User: The target is a phage tail protein from Enterobacteriaceae.

Target sequence: MAWGIQTWDANGNANNYGINPVNVVGTFRLNKNQITGDYKFTVPLGCKLDVMPVSLNFAFDTTARRRFVISGGTVSVKDGAGYYGVDADQASEVFCLVIAVRV

Starting antibody Fv, numbered sequentially along each chain: VH: EVQLVESGGGLVQPGGSLRLSCAASGFDIEYSPTHWVRQAPGKGLEWVASIPPPVGDTSYADSVKGRFTISADTSKNTAYLQMNSLRAEDTAVYYCARIGFDDDDDDDSELKYYWGQGTLVTVSS VL: DIQMTQSPSSLSASVGDRVTITCRASQSIDDALAWYQQKPGSAPSLLIYSASTLGSGVPSRFSGSRSGTDFTLTISSLQPEDFATYYCQQRLSTGIWTFGQGTKVEIK

All structures and effects here are computed, and none has been confirmed by experiment.

Should I expect VH Tyr31Gln to leave binding intact, or change it?

Reply: Leave it intact, by prediction. In CDR-H1, Tyr31 only grazes target Gly82, Tyr83 and Tyr84, and glutamine still brushes Gly82, so the ring seems to contribute little here.

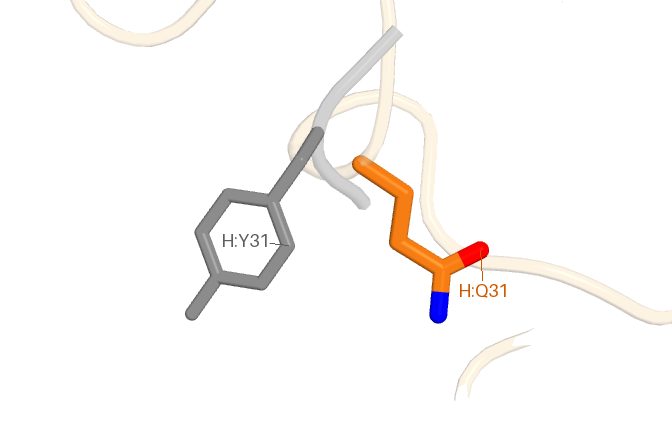
VH Tyr31Gln overlaid on the new pose, old side chain gray and new orange; target residues, blue in the close-ups, are too distant to appear. Throughout, dashed lines are the polar contacts of just the one model drawn; the text follows the consensus of the predictions, so the two can differ.

User: Is VH Ile99Gln + VL Asp30Thr + VL Leu92Gln + VL Thr94Phe better, worse or the same?

Reply: Predicted worse, with no reliable pose. Originally, Asp30 hydrogen-bonds to target Ile35 and Thr36, Leu92 rests against Asn33, Ile35 and Ala64, and Thr94 hydrogen-bonds to Thr63. Any of these could matter.

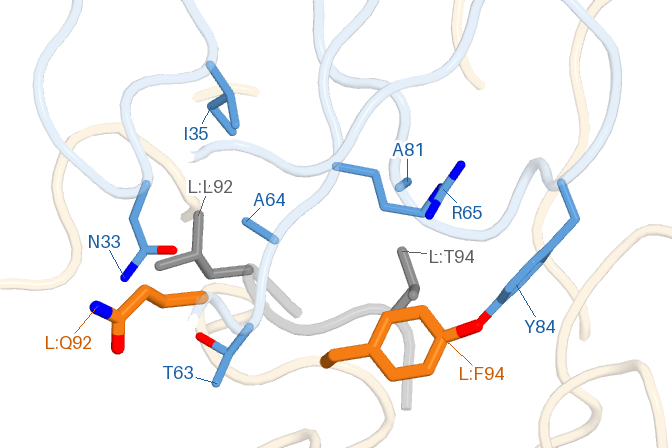
VL Thr94Phe and Leu92Gln with target Ile35, Thr63 and Ala64.

User: If built, would VH Ser109Gly beat the best design so far?

Reply: Probably not; they would be even. Either residue at this CDR-H3 position just skims target Arg67, so the hydroxyl looks dispensable.

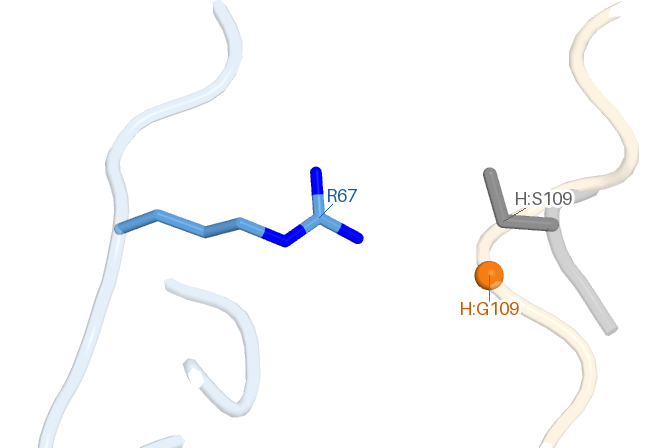
VH Ser109Gly with target Arg67.

User: Would VH Ser32His + VH Asp104Trp + VH Ser109Gln + VL Ser93Trp destabilise the complex?

Reply: Yes, likely, and the pose becomes uncertain. Larger residues replace Ser32 against target Gly82 and Ser93, which hydrogen-bonds to Thr63. Crowding is possible, but no single cause emerges.

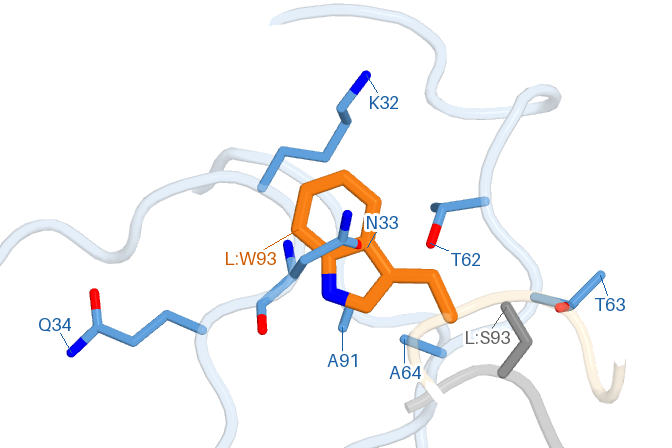
VL Ser93Trp laid onto the earlier pose, with target Thr62, Thr63 and Ala64.

User: Does VH Ser32Asn + VH Pro52Ile + VH Leu111Ile + VL Arg91Thr reduce affinity?

Reply: Yes, predicted affinity drops sharply, with no dependable pose. The variant removes Arg91's salt bridge to target Asp79 and replaces Pro52, which lies against Tyr84. Their effects cannot be separated from the others.

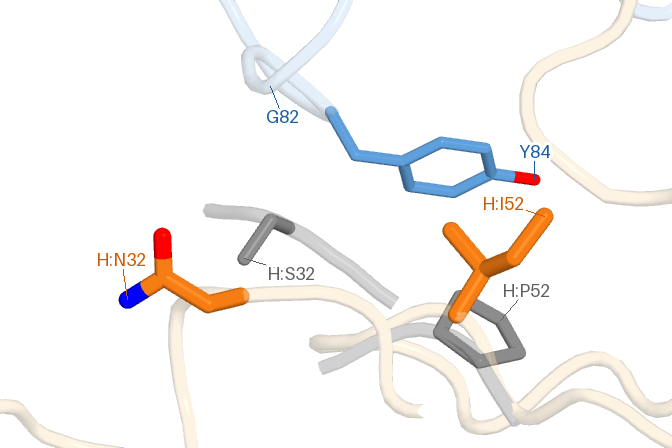
VH Ser32Asn and Pro52Ile laid onto the earlier pose, with target Gly82 and Tyr84.

User: With VH Ser109Thr, does the binder become less sticky?

Reply: No, it is modelled as about equally sticky. Where serine skims target Arg67, threonine leans on Lys78, and VH Asp108 gains a backbone hydrogen bond to Arg67. These additions bring no clear benefit.

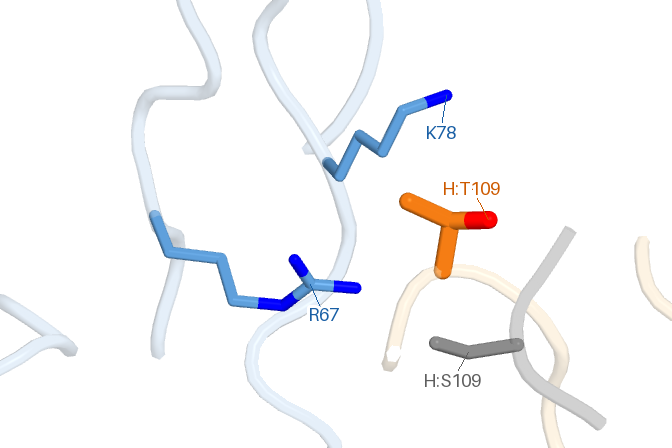
VH Ser109Thr with target Arg67 and Lys78.

User: Should I expect VL Asp30Arg to change binding?

Reply: Predicted binding stays intact, although the pose shifts. This CDR-L1 position trades hydrogen bonds with target Ile35 and Thr36 for packing on Asn31, Asn33 and Gln34. CDR-L3 loses contacts while CDR-H3 gains some with Arg67, Asp79 and Ala81, perhaps compensating.

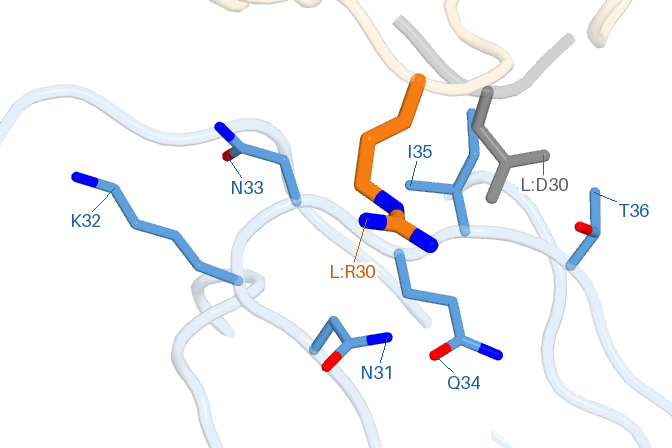
VL Asp30Arg with target Asn31 through Thr36.

User: How does VH Ser32Tyr + VH Pro33Val + VH Ser109Gly + VL Ser93Tyr compare with the best design so far?

Reply: Predicted better, so all four substitutions carry forward. Position 32 moves from target Gly82 to Tyr83. Unlike proline, which makes no steady contact, Val33 packs against Gly82 and Tyr84 and forms a backbone hydrogen bond with Gly82, plausibly helped by having an amide hydrogen. Gly109's backbone bonds to Arg67, and Tyr93 exchanges serine's hydrogen bond to Thr63 for packing. Gly109 alone is neutral, and none can take individual credit.

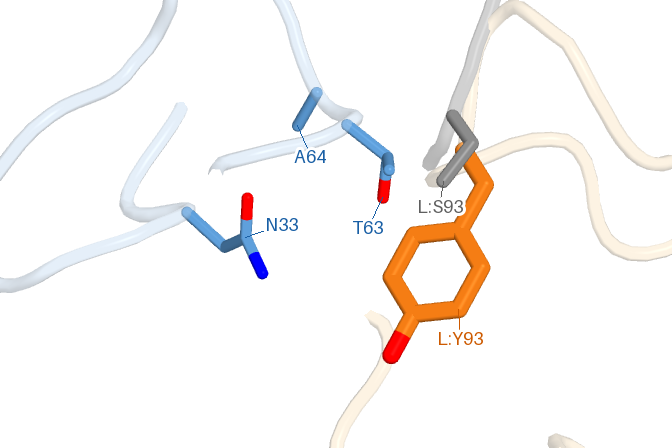
VL Ser93Tyr with target Asn33, Thr63 and Ala64.

User: Would VL Arg91Tyr beat this new best design?

Reply: Probably not; it would fall short. Tyrosine in CDR-L3 still touches target Asp79 but cannot form arginine's salt bridge, suggesting that the charge matters. VH Phe101 also loses contact with target Tyr83.

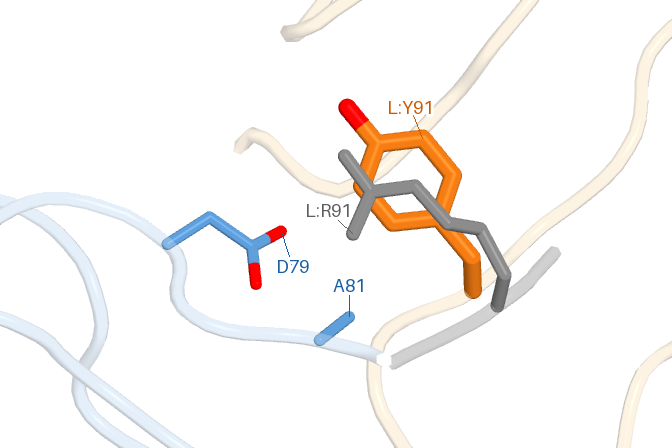
VL Arg91Tyr with target Asp79 and Ala81.

User: Would VH Val33Thr + VH Gly100Met + VL Arg91Asn + VL Thr94Arg destabilise the complex?

Reply: Yes, severely in the prediction, leaving no trustworthy pose. The salt bridge to target Asp79 goes, and a long cation replaces Thr94 beside positively charged Arg65. Both may hurt, though neither is isolated here.

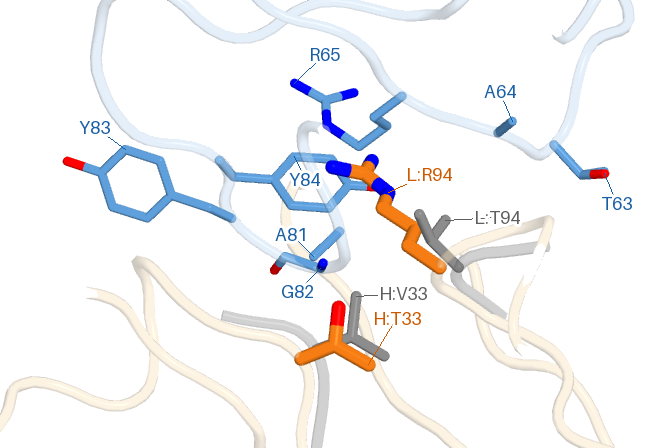
VL Thr94Arg and VH Val33Thr laid onto the earlier pose, with target Thr63, Arg65, Gly82 and Tyr84.

User: Does VH Val33Leu reduce affinity?

Reply: No, predicted affinity is steady. Leucine retains the backbone bond to target Gly82 and the packing on Gly82 and Tyr84, so either aliphatic side chain seems to fit. Valine stays.

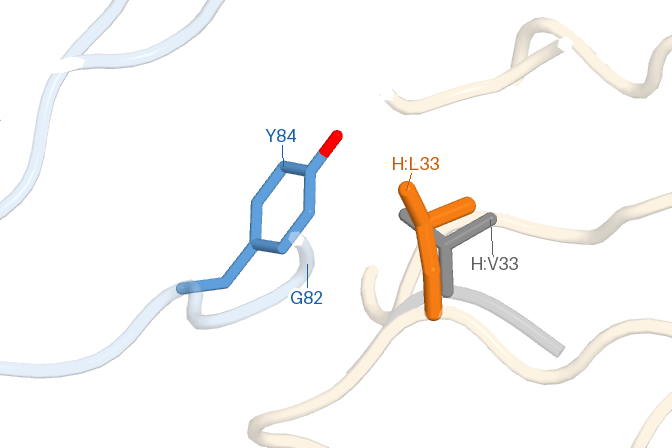
VH Val33Leu with target Gly82 and Tyr84.

User: Is the binder less sticky with VH Ile99Leu + VH Gly109Ser + VL Asp30Asn + VL Leu92Phe?

Reply: No, about equally sticky by prediction. Asn30 loses the hydrogen bonds to target Ile35 and Thr36, and Ser109 the one to Arg67. Phe92 adds Asn33 to leucine's contacts with Ile35 and Ala64, while Leu99 remains marginal. Gains and losses may cancel.

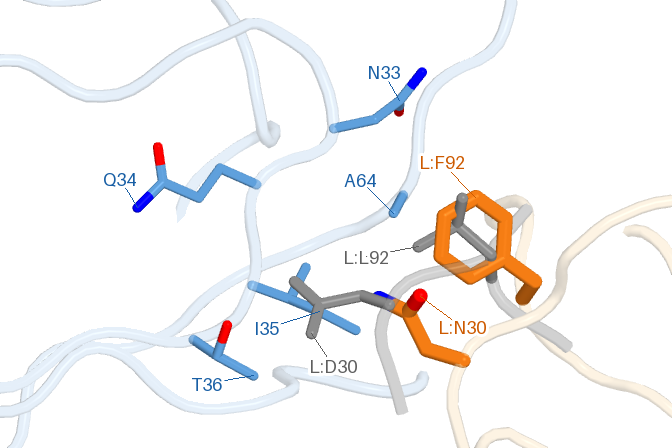
VL Leu92Phe and Asp30Asn with target Asn33, Ile35, Thr36 and Ala64.

User: Should I expect VH Asp103His + VH Asp108Tyr + VH Gly109Tyr + VL Arg91Tyr to change binding?

Reply: Yes, much for the worse in the prediction, with the pose unresolved. Arg91Tyr is already unfavorable alone. Swapping two CDR-H3 aspartates and a glycine for rings may add crowding and weaken attraction to target Arg67 and Lys78.

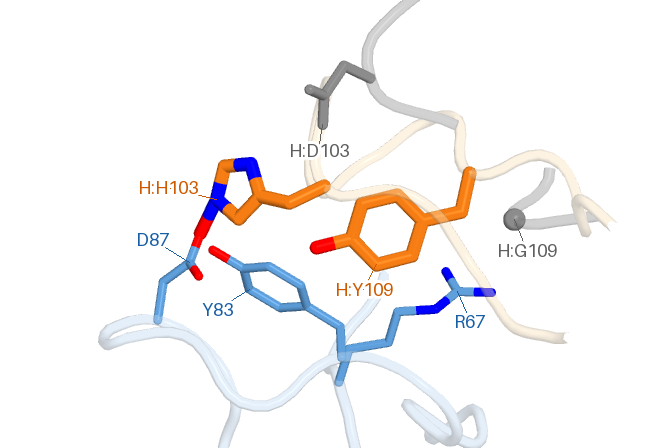
VH Gly109Tyr and Asp103His with target Arg67, Tyr83 and Asp87.

User: Is VL Ala32Phe better, worse or the same?

Reply: Predicted better, and it carries forward. Alanine in CDR-L1 scarcely reaches target Ile35 and Asp79, whereas phenylalanine packs against Ile35 and Ala64, probably covering nonpolar surface. VL Tyr93 and Thr94 also gain contacts with target Thr62 and Tyr84, respectively, while VL Asp30 loses hydrogen bonds.

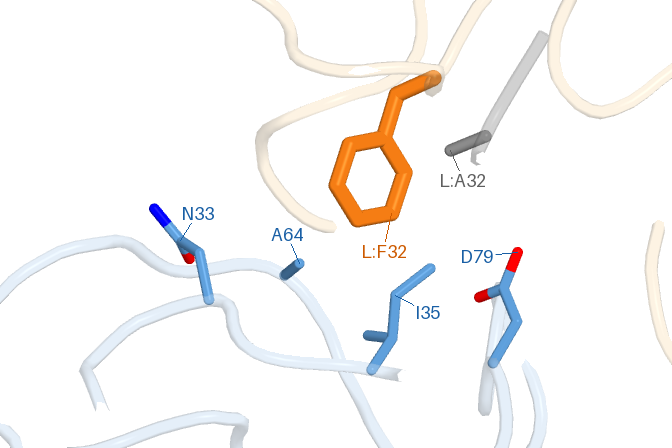
VL Ala32Phe with target Ile35, Ala64 and Asp79.

User: If built, would VH Phe101Pro beat the best design so far?

Reply: Most likely, yes, so it is kept. Proline retains phenylalanine's contacts with target Arg67 and Tyr83 but gives up Asp79 and Gly80. VH Ile99 gains a backbone hydrogen bond with Gly82, and VH Leu111 settles against Asp79. Proline may favor a better-fitting CDR-H3 shape.

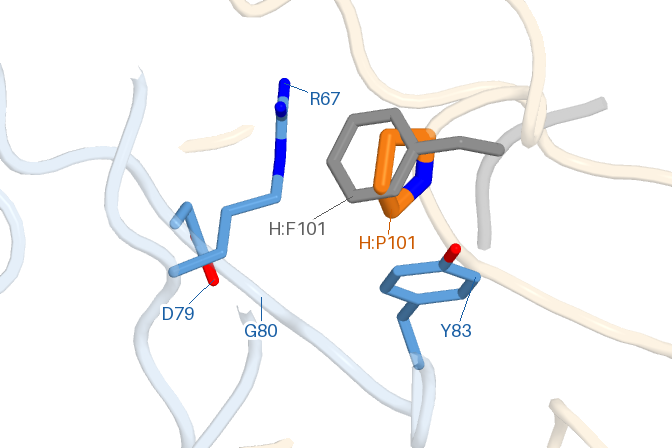
VH Phe101Pro with target Arg67, Asp79, Gly80 and Tyr83.

User: Would VH Ile99Lys destabilise the complex?

Reply: Yes, it is likely strongly destabilised. Lysine rests on target Ala81 and loses isoleucine's backbone bond to Gly82, while CDR-L3 loses contacts with Thr62 and Tyr84. A charge may be poorly accommodated beside this uncharged loop.

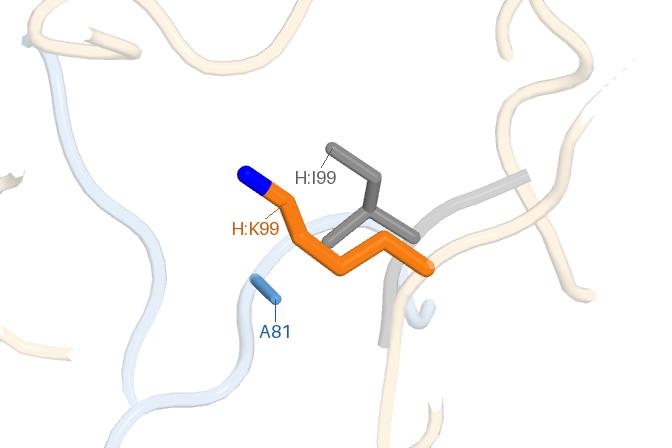
VH Ile99Lys with target Ala81.

User: Does VH Pro53Tyr + VH Asp108Ser + VL Arg91Tyr + VL Thr94His reduce affinity?

Reply: Yes, predicted affinity falls steeply. Tyr53 loses proline's packing on target Tyr84, Tyr91 lacks the Asp79 salt bridge, and His94 gives up the hydrogen bonds to Thr63 while gaining one to Tyr84. Position 108 still only brushes Lys78. The damage may be shared.

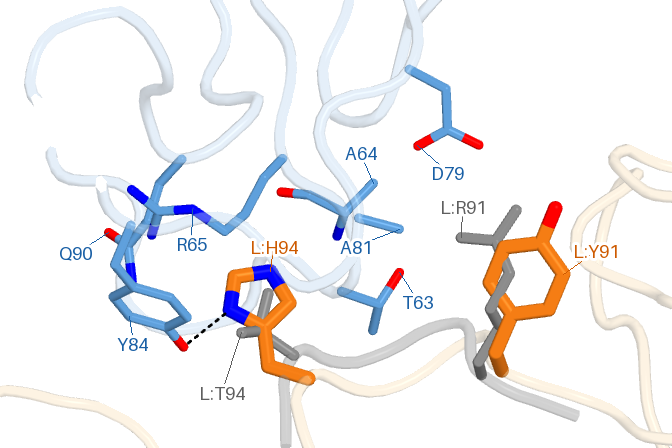
VL Thr94His and Arg91Tyr with target Thr63, Arg65, Asp79 and Tyr84.

User: Which design is best overall?

Reply: The one carrying VH Ser32Tyr + VH Pro33Val + VH Phe101Pro + VH Ser109Gly + VL Ala32Phe + VL Ser93Tyr. It is predicted to bind far better than the start, with a confidently modelled interface.

Final sequence: VH: EVQLVESGGGLVQPGGSLRLSCAASGFDIEYYVTHWVRQAPGKGLEWVASIPPPVGDTSYADSVKGRFTISADTSKNTAYLQMNSLRAEDTAVYYCARIGPDDDDDDDGELKYYWGQGTLVTVSS VL: DIQMTQSPSSLSASVGDRVTITCRASQSIDDFLAWYQQKPGSAPSLLIYSASTLGSGVPSRFSGSRSGTDFTLTISSLQPEDFATYYCQQRLYTGIWTFGQGTKVEIK

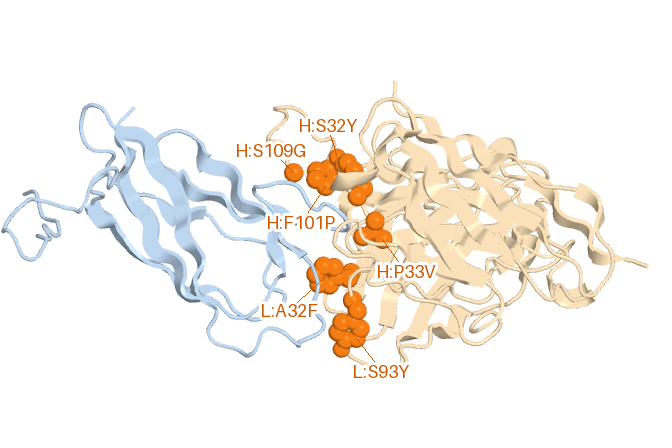
The final complex, target pale blue and binder pale orange, with side chains that differ from the start as orange spheres.

User: What does this target want from a binder?

Reply: The predictions favor a close fit around the target's Gly82–Tyr84 loop. VH Tyr31 and Tyr32 pack on Tyr83, prolines 52 and 53 on Tyr84, and Pro101 on Arg67 and Tyr83. Aliphatic residues suit VH 33 and 99, whose backbones hydrogen-bond to Gly82.

On VL, they favor arginine at 91 for target Asp79, phenylalanine at 32 for Ile35 and Ala64, and a hydrophobic residue at 92. Tyr93 covers target Thr62 and Thr63, and Thr94 hydrogen-bonds to Thr63, though neither is varied alone. VL 30 and, among small residues, VH 109 appear tolerant.

The clearest things to avoid are lysine at VH 99 and losing the VL Arg91 salt bridge: every variant replacing that arginine is predicted to bind worse.